# Shaping a minibinder against a histone deacetylase

A tyrosine on a surface loop marks this site, touching the first two helices and the tail of a 63-residue starting minibinder. It belongs to our target, a histone deacetylase from Actinomycetes. All structures and binding outcomes here come from computation, not measurement.

Target sequence: MTRVWYVSYGSNMHLDRFVRYLDLCRDPTPPAATRPLTIPGGVYLATESPIWGGGRAFYDPHLPRTTAARAYLITERQFGDVVAQEMYRAPGEDLDLRPALDTGRHALGPGRYETLLHLGDHDGHPALTFTAPWRAEDVEHTAPSAAYLTMLKEGLRAAHGWTVDRIAAYLAACTTFWTPEDIENL

Starting binder: MSKKLKLLIKLFEALMSDTDKIDFEDLINMAKDEKKAHKVLKSKGFSDEEAKEIIEMLKSIDQ

Folding the sequences together gives this model.
């Protein structure tokens, strides 16, 4: 089966959380591999998460930063079923990845996580993520909750092995609503 | 197809056929008020067990 790297920059960096998405896929098999990844661009916090409260992560490849992520080697079918969940669509239909792979970017709709990005290839597999169709400068940024930041901290520690002060500095660059000191103390 | 996936698909089908205009995003927004979400799901024909499982699934969906 053809595999892709699903590149997570948000709460899905925490593997136990990501497994919950896999449980709702046609194929719930754990990822064949995981790896840390850094990608050009930045994360900002926007919109309102009904689950976490407050801002949720979006990736903007045009920000002059780097993004820490965790990549999961999964099948194209699993990726399509994960994407459907984030788009509030029924999983179970195959997603055509060719437009994103061919041009680097493909919008499946105007929604918050409906834009696919091809982030290059790693170990012979394409790396893909999904984000908003808008740029960070075109949307109101919102404060993330303590619970959400805690999930991001745990995911970054698990994926990258960073110290708490490095994690706090990274997350404080993603949001103006939290200081590094407050993030460290979460 | 897993039991969880079958239930999720059944939910989407029920929402698409419903004239009261409650969509999946509305249910996600209700998920933090479990009593309200449960009542809505019961009104759409889901059992108590199905409604409980749907609410847990809804809580797991958001990046």
């Amino acid at each position: 089966m053809t595999r892709v790297w699903y590149v997570s920059y948000g709460s899905n960096m925490h593997l136990d959380r990501f497994v919950r998405y896999l449980d709702l896929c046609r194929d719930p098999t754990p990822p064949a591999a995981t790896r840390p990844l850094t990608i050009p661009g930045g994360v900002y916090l926007a919109t309102e998460s009904p689950i976490w409260g407050g801002g949720r992560a979006f990736y903007d490849p045009h920000l002059p930063r780097t993004t820490a992520a965790r990549a999961y080697l999964i099948t194209e079918r699993q990726f399509g079923d994960v994407v459907a969940q984030e788009m509030y669509r029924a999983p179970g239909e195959d997603l055509d990845l060719r437009p994103a792979l061919d041009t680097g970017r493909h919008a499946l709709g105007p929604g918050r996580y409906e834009t696919l990005l091809h982030l290059g290839d790693h170990d012979g597999h394409p790396a893909l993520t999904f984000t908003a169709p808008w740029r960070a400068e075109d949307v109101e940024h919102t404060a993330p909750s303590a619970a959400y930041l805690t999930m991001l901290k745990e995911g970054l520690r698990a994926a990258h092995g960073w110290t708490v002060d490095r994690i706090a500095a990274y997350l404080a660059a993603c949001t103006t609503f939290w200081t590094p000191e407050d993030i460290e103390n979460l | 197809m897993s039991k969880k996936l079958k239930l999720l698909i059944k939910l989407f089908e029920a929402l698409m056929s419903d004239t009261d205009k409650i969509d999946f995003e509305d249910l996600i927004n209700m998920a933090k008020d479990e009593k309200k979400a449960h009542k809505v799901l019961k009104s759409k024909g889901f059992s108590d067990e199905e409604a409980k499982e749907i609410i847990e699934m809804l809580k797991s969906i958001d990046q």

That tyrosine is target Tyr88. Each trial makes one or more replacements in the current lead, the best binder so far, and is judged against it.

## Trial 1

We change the binder's last residue, glutamine 63, to asparagine. Its backbone hydrogen-bonds to target Ser11, Glu86 and Tyr148, and it rests against target Tyr113. No effect on affinity is expected, and the starting design remains the lead. The shorter amide adds contacts with target Glu86 and Tyr113, but the backbone bonds persist and probably matter more.

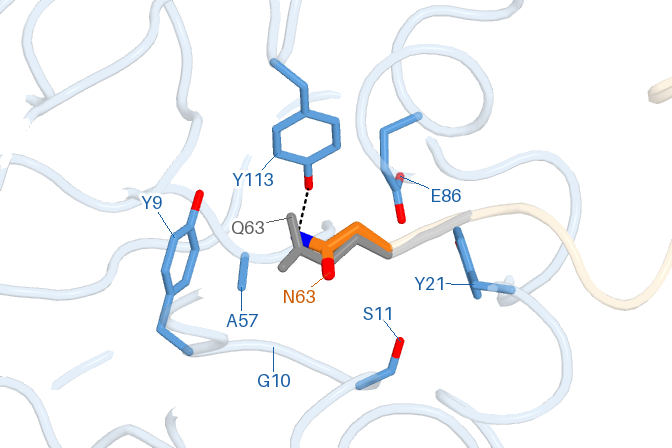
Glutamine 63 to asparagine near target Ser11, Glu86 and Tyr113, with the old side chain gray, the new one orange and target residues blue. Throughout, dashed lines are the polar contacts of just the one model drawn; the text follows the consensus of the predictions, so the two can differ.

## Trial 2

In helix 1, we change leucine 8, which contacts target Pro91, to phenylalanine. The predicted result for binding is a large gain, and this variant becomes the current lead. The ring reaches both Pro91 and Leu24 of the target, plausibly filling a hydrophobic gap between them. Binder Ile28 also gains contact with target Ile51.

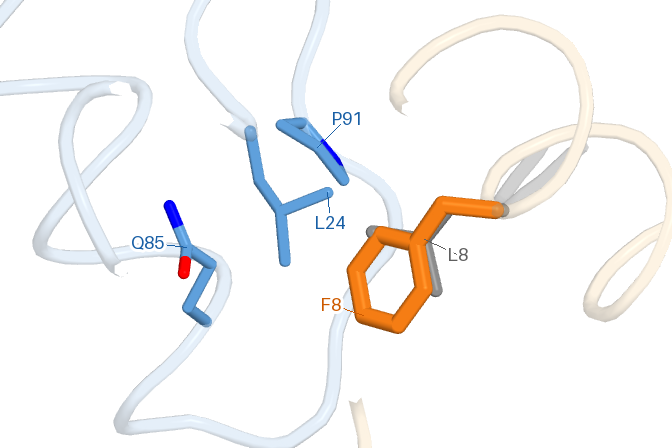
Leucine 8 to phenylalanine, with target Leu24, Gln85 and Pro91.

## Trial 3

Leucine 58 in helix 4, which grazes target Ile51, becomes glutamate. Modelled binding deteriorates sharply, and we keep the lead. The variant has no reliable placement on the target. So faint a contact hardly explains this; perhaps the leucine supports the binder's own core, where a charge would be costly.

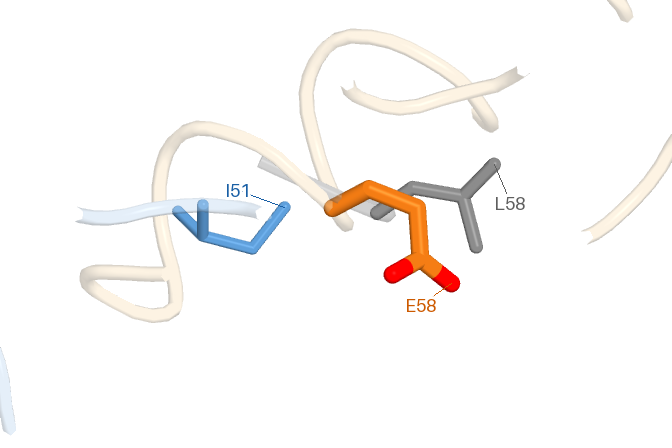
Leucine 58 to glutamate, overlaid on the lead's pose beside target Ile51.

## Trial 4

We change lysine 39 in helix 3, which has no lasting target contact, to glutamate. The expected effect on affinity is negligible, so the lead stands. Glutamate also stays clear of the target, which likely explains why reversing the charge matters so little.

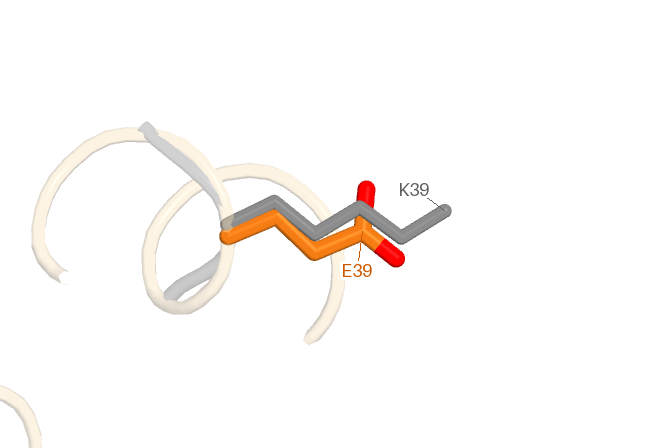
Lysine 39 to glutamate, with no target residue close enough to draw.

## Trial 5

Two replacements come together: isoleucine 9 to phenylalanine and alanine 31 to glutamate. The old residues brush target Pro91 and Ile51, respectively. Predicted binding shows a large loss, and both are dropped. No dependable pose emerges. Crowding by the ring or a charge beside hydrophobic target Ile51 could be responsible.

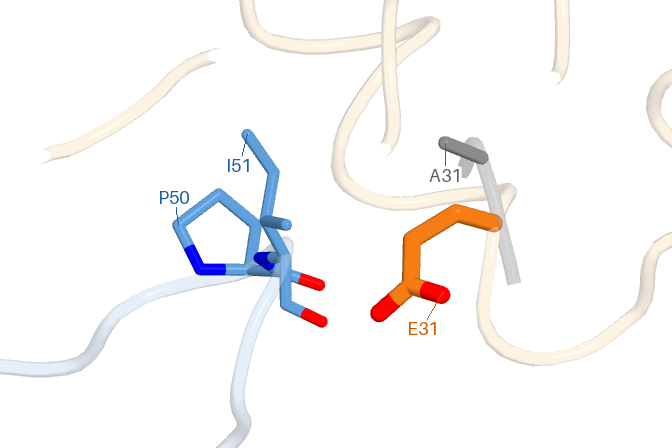
Alanine 31 to glutamate, near target Pro50 and Ile51.

## Trial 6

Phenylalanine 12 in helix 1 lies against target Tyr88, Arg89 and Ala90; we change it to methionine. Binding is predicted to weaken greatly, so phenylalanine stays. Methionine keeps target Arg89 and Ala90 but misses Tyr88, suggesting that a flexible chain covers this loop less well than a broad ring.

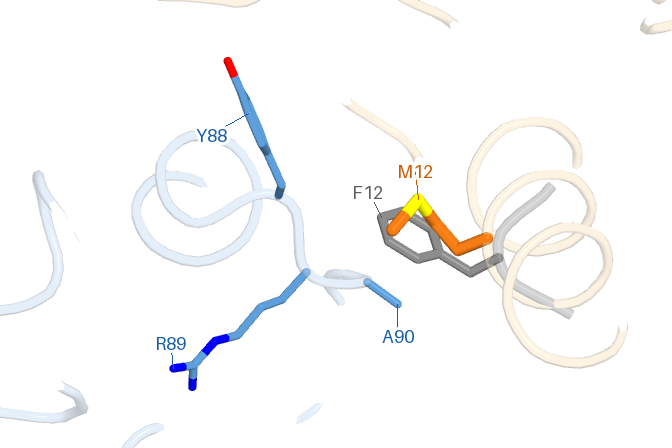
Phenylalanine 12 to methionine, with target Tyr88, Arg89 and Ala90.

## Trial 7

We change phenylalanine 8 to histidine and phenylalanine 12 to asparagine. Between them, the old rings cover target Leu24 and the loop from Tyr88 to Pro91. The computed effect on affinity is strongly detrimental, and the lead is retained. The binder finds no convincing position, probably because polar groups substitute poorly in this hydrophobic patch.

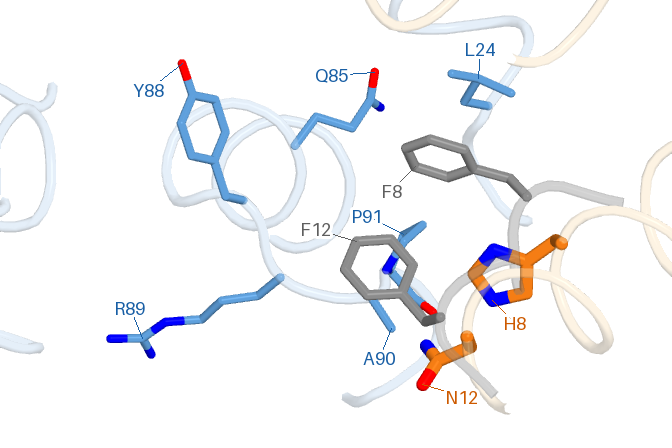
Phenylalanine 8 to histidine and phenylalanine 12 to asparagine, overlaid on the lead's pose near target Leu24, Tyr88 and Pro91.

## Trial 8

At the same patch, we change phenylalanine 8 to aspartate and phenylalanine 12 to leucine. We also change lysine 32, at the fringe of target Pro50 and Ile51, to glutamate. Modelled binding falls far below the lead's, and none is kept. The pose is uncertain. Burying aspartate should be costly, but we cannot separate the three effects.

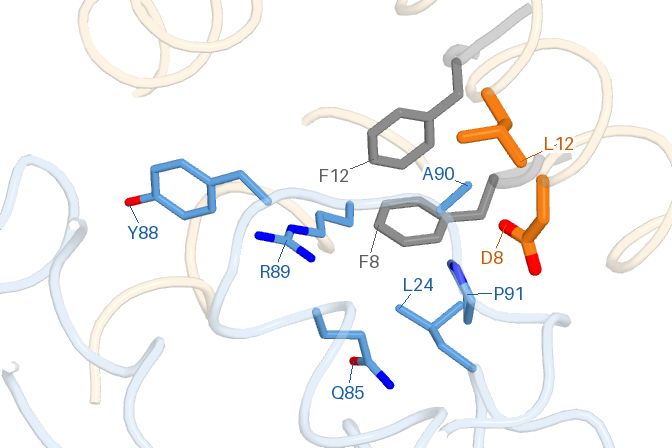
Phenylalanine 8 to aspartate and phenylalanine 12 to leucine, overlaid on the lead's pose near target Leu24, Tyr88 and Pro91.

## Trial 9

We change serine 2 to alanine, aspartate 62 to tryptophan and glutamine 63 to aspartate. Ser2 skims target Asp23, while Gln63 holds its backbone bonds. Asp62 forms a salt bridge with target Arg56 and hydrogen-bonds to target Ser49 and Tyr88.

Predicted binding deteriorates greatly, leaving the lead in place. Ala2 has no stable contact, and Trp62 lies against target Tyr21, Leu24 and Gln85. Asp63 takes over the salt bridge but loses the backbone bonds to target Glu86 and Tyr148. The tail seems to slip by one residue, keeping an acid at target Arg56 at the expense of its terminal anchor.

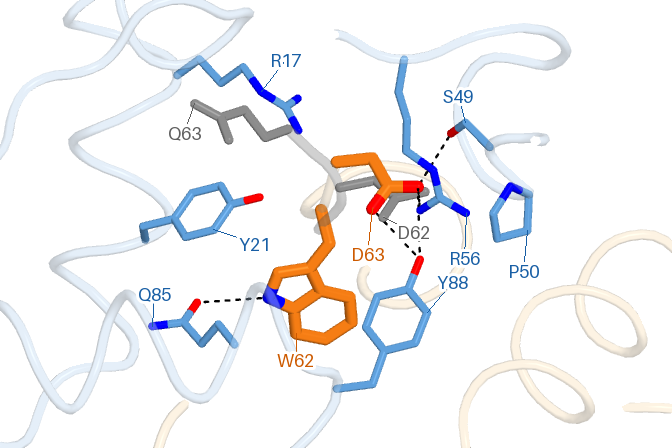
Aspartate 62 to tryptophan and glutamine 63 to aspartate, with target Tyr21, Ser49, Arg56 and Gln85.

## Trial 10

In helix 2, we change phenylalanine 24 to methionine, glutamate 25 to asparagine and asparagine 29 to aspartate. The first two contact target Tyr88, and the third grazes target Pro50. The expected effect on affinity is detrimental, so all are discarded. Those contacts survive, and binder Ile61 even gains a backbone bond to target Tyr21, so the contacts leave the loss unexplained.

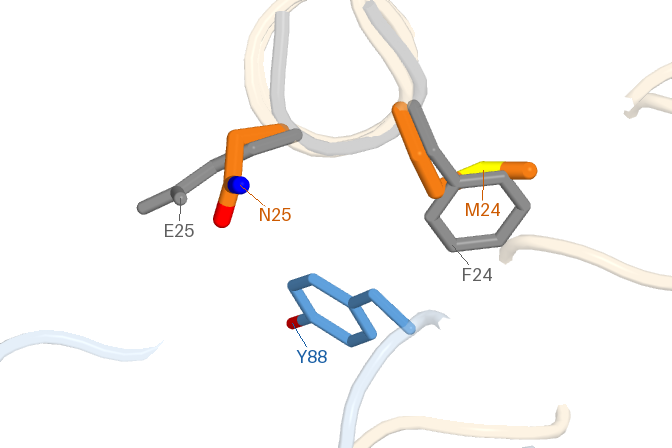
Phenylalanine 24 to methionine and glutamate 25 to asparagine, beside target Tyr88.

## Trial 11

We change isoleucine 9 to tyrosine, methionine 57 to lysine and glutamine 63 to arginine. Ile9 brushes target Pro91, Met57 contacts target Leu24, and Gln63 sits against target Tyr9, Gly10 and Tyr113. The prediction for binding is a heavy loss, and the lead holds. No trustworthy complex results. A charge against target Leu24, or extra bulk at either other position, may be the cause.

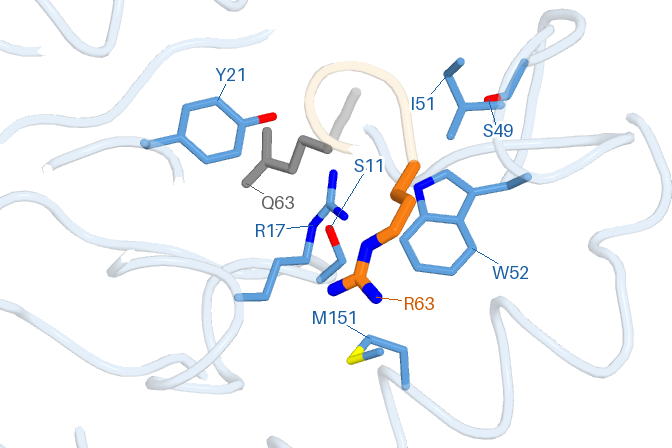
Glutamine 63 to arginine, overlaid on the lead's pose near target Ser11, Arg17, Tyr21 and Trp52.

## Trial 12

We now change only phenylalanine 12, the contact for target Tyr88, Arg89 and Ala90, to leucine. Computed binding worsens steeply, and the replacement is rejected. With no well-defined pose for leucine and a poor result for methionine, hydrophobicity alone appears insufficient; the ring's size and flatness likely matter.

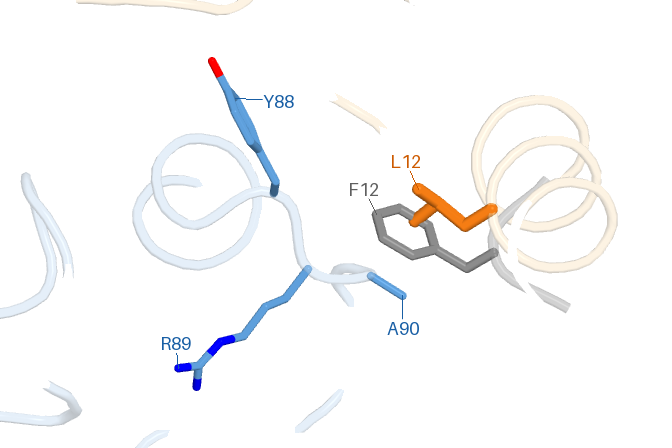
Phenylalanine 12 to leucine, with target Tyr88, Arg89 and Ala90.

## Trial 13

We change phenylalanine 8, between target Leu24 and Pro91, to leucine, and isoleucine 9, near that proline, to threonine. The predicted effect on affinity is severely detrimental, so the lead continues. Leu8 misses target Leu24, Thr9 makes no lasting contact, and binder Ile28 loses target Ile51. Undoing trial 2 could account for much of this, though threonine may contribute.

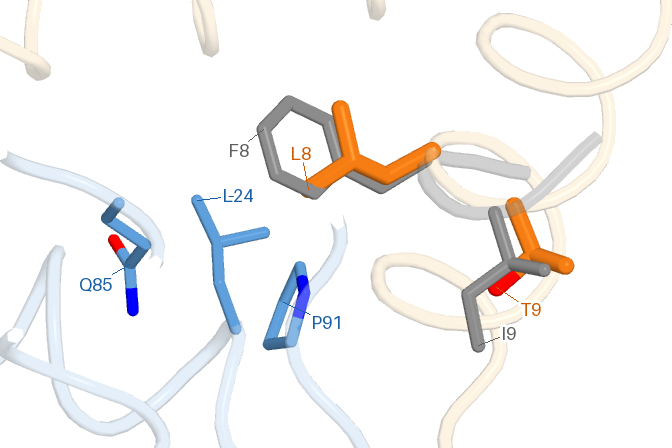
Phenylalanine 8 to leucine and isoleucine 9 to threonine, with target Leu24, Gln85 and Pro91.

## Trial 14

We change isoleucine 9, at the edge of target Pro91, to methionine, and isoleucine 61, against target Tyr88, to phenylalanine. Modelled binding shows a gain, and both enter the current lead.

Met9 settles on target Ala90 and Pro91, although binder Leu5 loses that proline. Phe61 spans target Leu24, Gln85 and Tyr88, and its backbone bonds to target Arg17. Fuller packing is the likely reason, but neither replacement is tested alone.

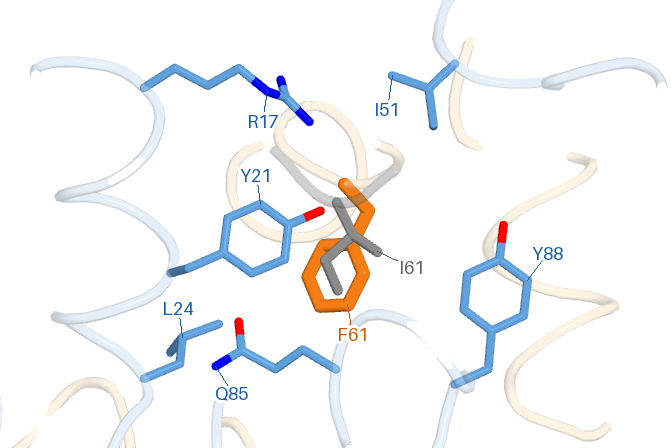
Isoleucine 61 to phenylalanine, with target Arg17, Leu24, Gln85 and Tyr88.

## Trial 15

We change phenylalanine 8 to valine, isoleucine 28 to leucine and glutamine 63 to methionine. Phe8 touches target Leu24 and Pro91, Ile28 touches target Pro50, Ile51 and Tyr88, and Gln63 hydrogen-bonds to target Tyr9.

Binding is expected to weaken, and we retain the lead. Val8 and Leu28 keep the same partners, while Met63 reaches target Phe130 but loses the Tyr9 bond. Binder Met9 also loses its packing. That, the missing bond or valine's smaller surface could explain the decline.

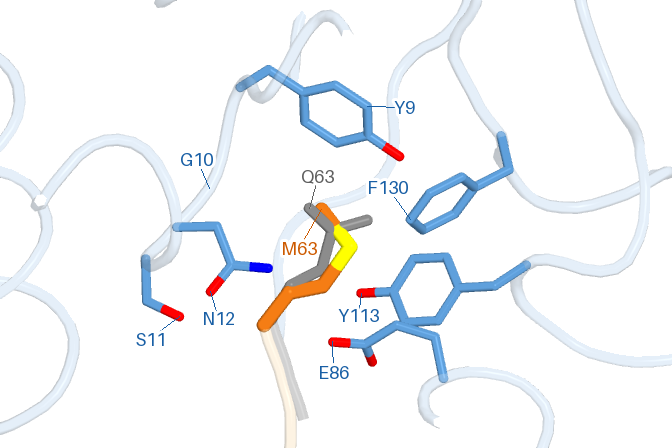
Glutamine 63 to methionine, with target Tyr9, Glu86, Tyr113 and Phe130.

## Trial 16

We change asparagine 29 to serine, lysine 59 to arginine and phenylalanine 61 to tyrosine. The first two graze target Pro50 and Ile51, respectively, and Phe61 spans target Leu24, Gln85 and Tyr88.

The computed effect on affinity is strongly detrimental, and none carries forward. Ser29 and Arg59 remain peripheral, but Tyr61 loses target Leu24 and the backbone bond to target Arg17. Binder Lys32 also loses a hydrogen bond to target Ile51. The added hydroxyl may displace the ring, though this trial does not isolate it.

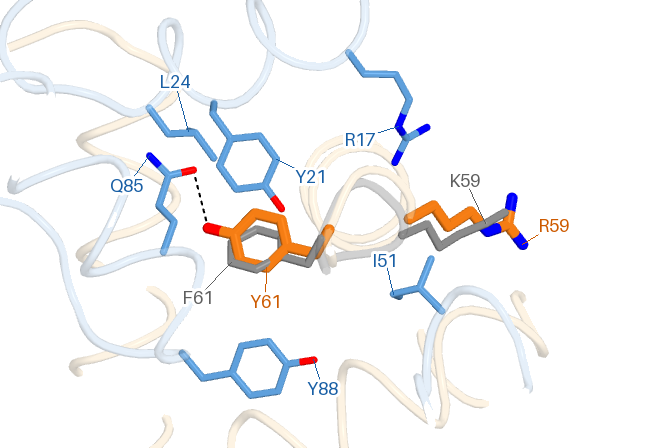
Lysine 59 to arginine and phenylalanine 61 to tyrosine, with target Arg17, Leu24, Ile51 and Tyr88.

## Trial 17

We change leucine 5 to tyrosine, phenylalanine 24 to leucine and serine 60 to isoleucine. Leu5 contacts target Arg26, Phe24 contacts target Tyr88, and Ser60 hydrogen-bonds to target Arg17 and Arg20. Predicted binding gains over the lead, and all three are adopted.

Tyr5 spreads across target Leu24, Cys25, Arg26 and Pro91, while binder Leu24 keeps target Tyr88. Ile60 gives up the serine's bond to target Arg20 but packs against target Arg20, Tyr21 and Leu24. Broader hydrophobic coverage probably outweighs the losses, including binder Phe61's contact with target Tyr88, although no single replacement can claim the credit.

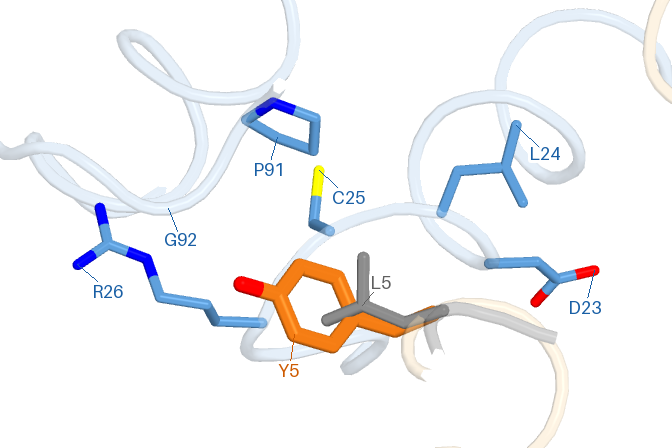
Leucine 5 to tyrosine, with target Leu24, Cys25, Arg26 and Pro91.

## What the target asks of a binder

The best design overall comes from trial 17 and carries Tyr5, Phe8, Met9, Leu24, Ile60 and Phe61. Its modelled interface is confident, and it is predicted to bind far better than the start.

Final binder: MSKKYKLFMKLFEALMSDTDKIDLEDLINMAKDEKKAHKVLKSKGFSDEEAKEIIEMLKIFDQ

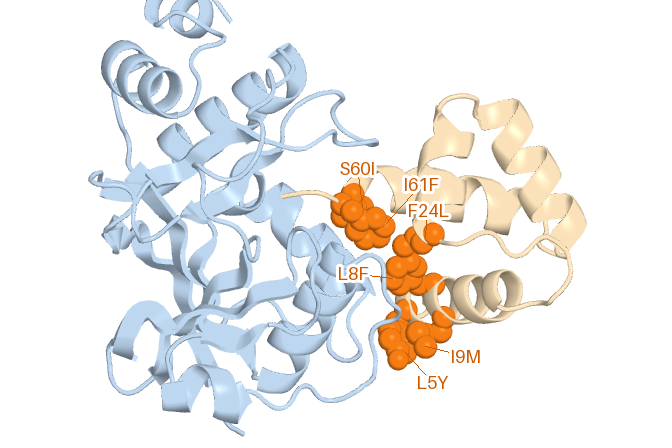
The final complex, with the target pale blue, the binder pale orange and side chains that differ from the start as orange spheres.

The predictions favor hydrophobic coverage of target Leu24 and the loop from Tyr88 to Pro91. The clearest evidence supports phenylalanine at binder positions 8 and 12. Tyr5, Met9, Ile60 and Phe61 extend that coverage, though their support comes from combined replacements. Hydrophobic binder residues 24 and 28 rest on target Tyr88.

At the tail, the predictions favor keeping binder Asp62 opposite target Arg56, followed by glutamine or asparagine with its backbone bonded to target Ser11, Glu86 and Tyr148. They argue against smaller or polar side chains at binder positions 8 and 12, an acid at 58 and, less certainly, tyrosine at 61 or bulky replacements at 62 and 63.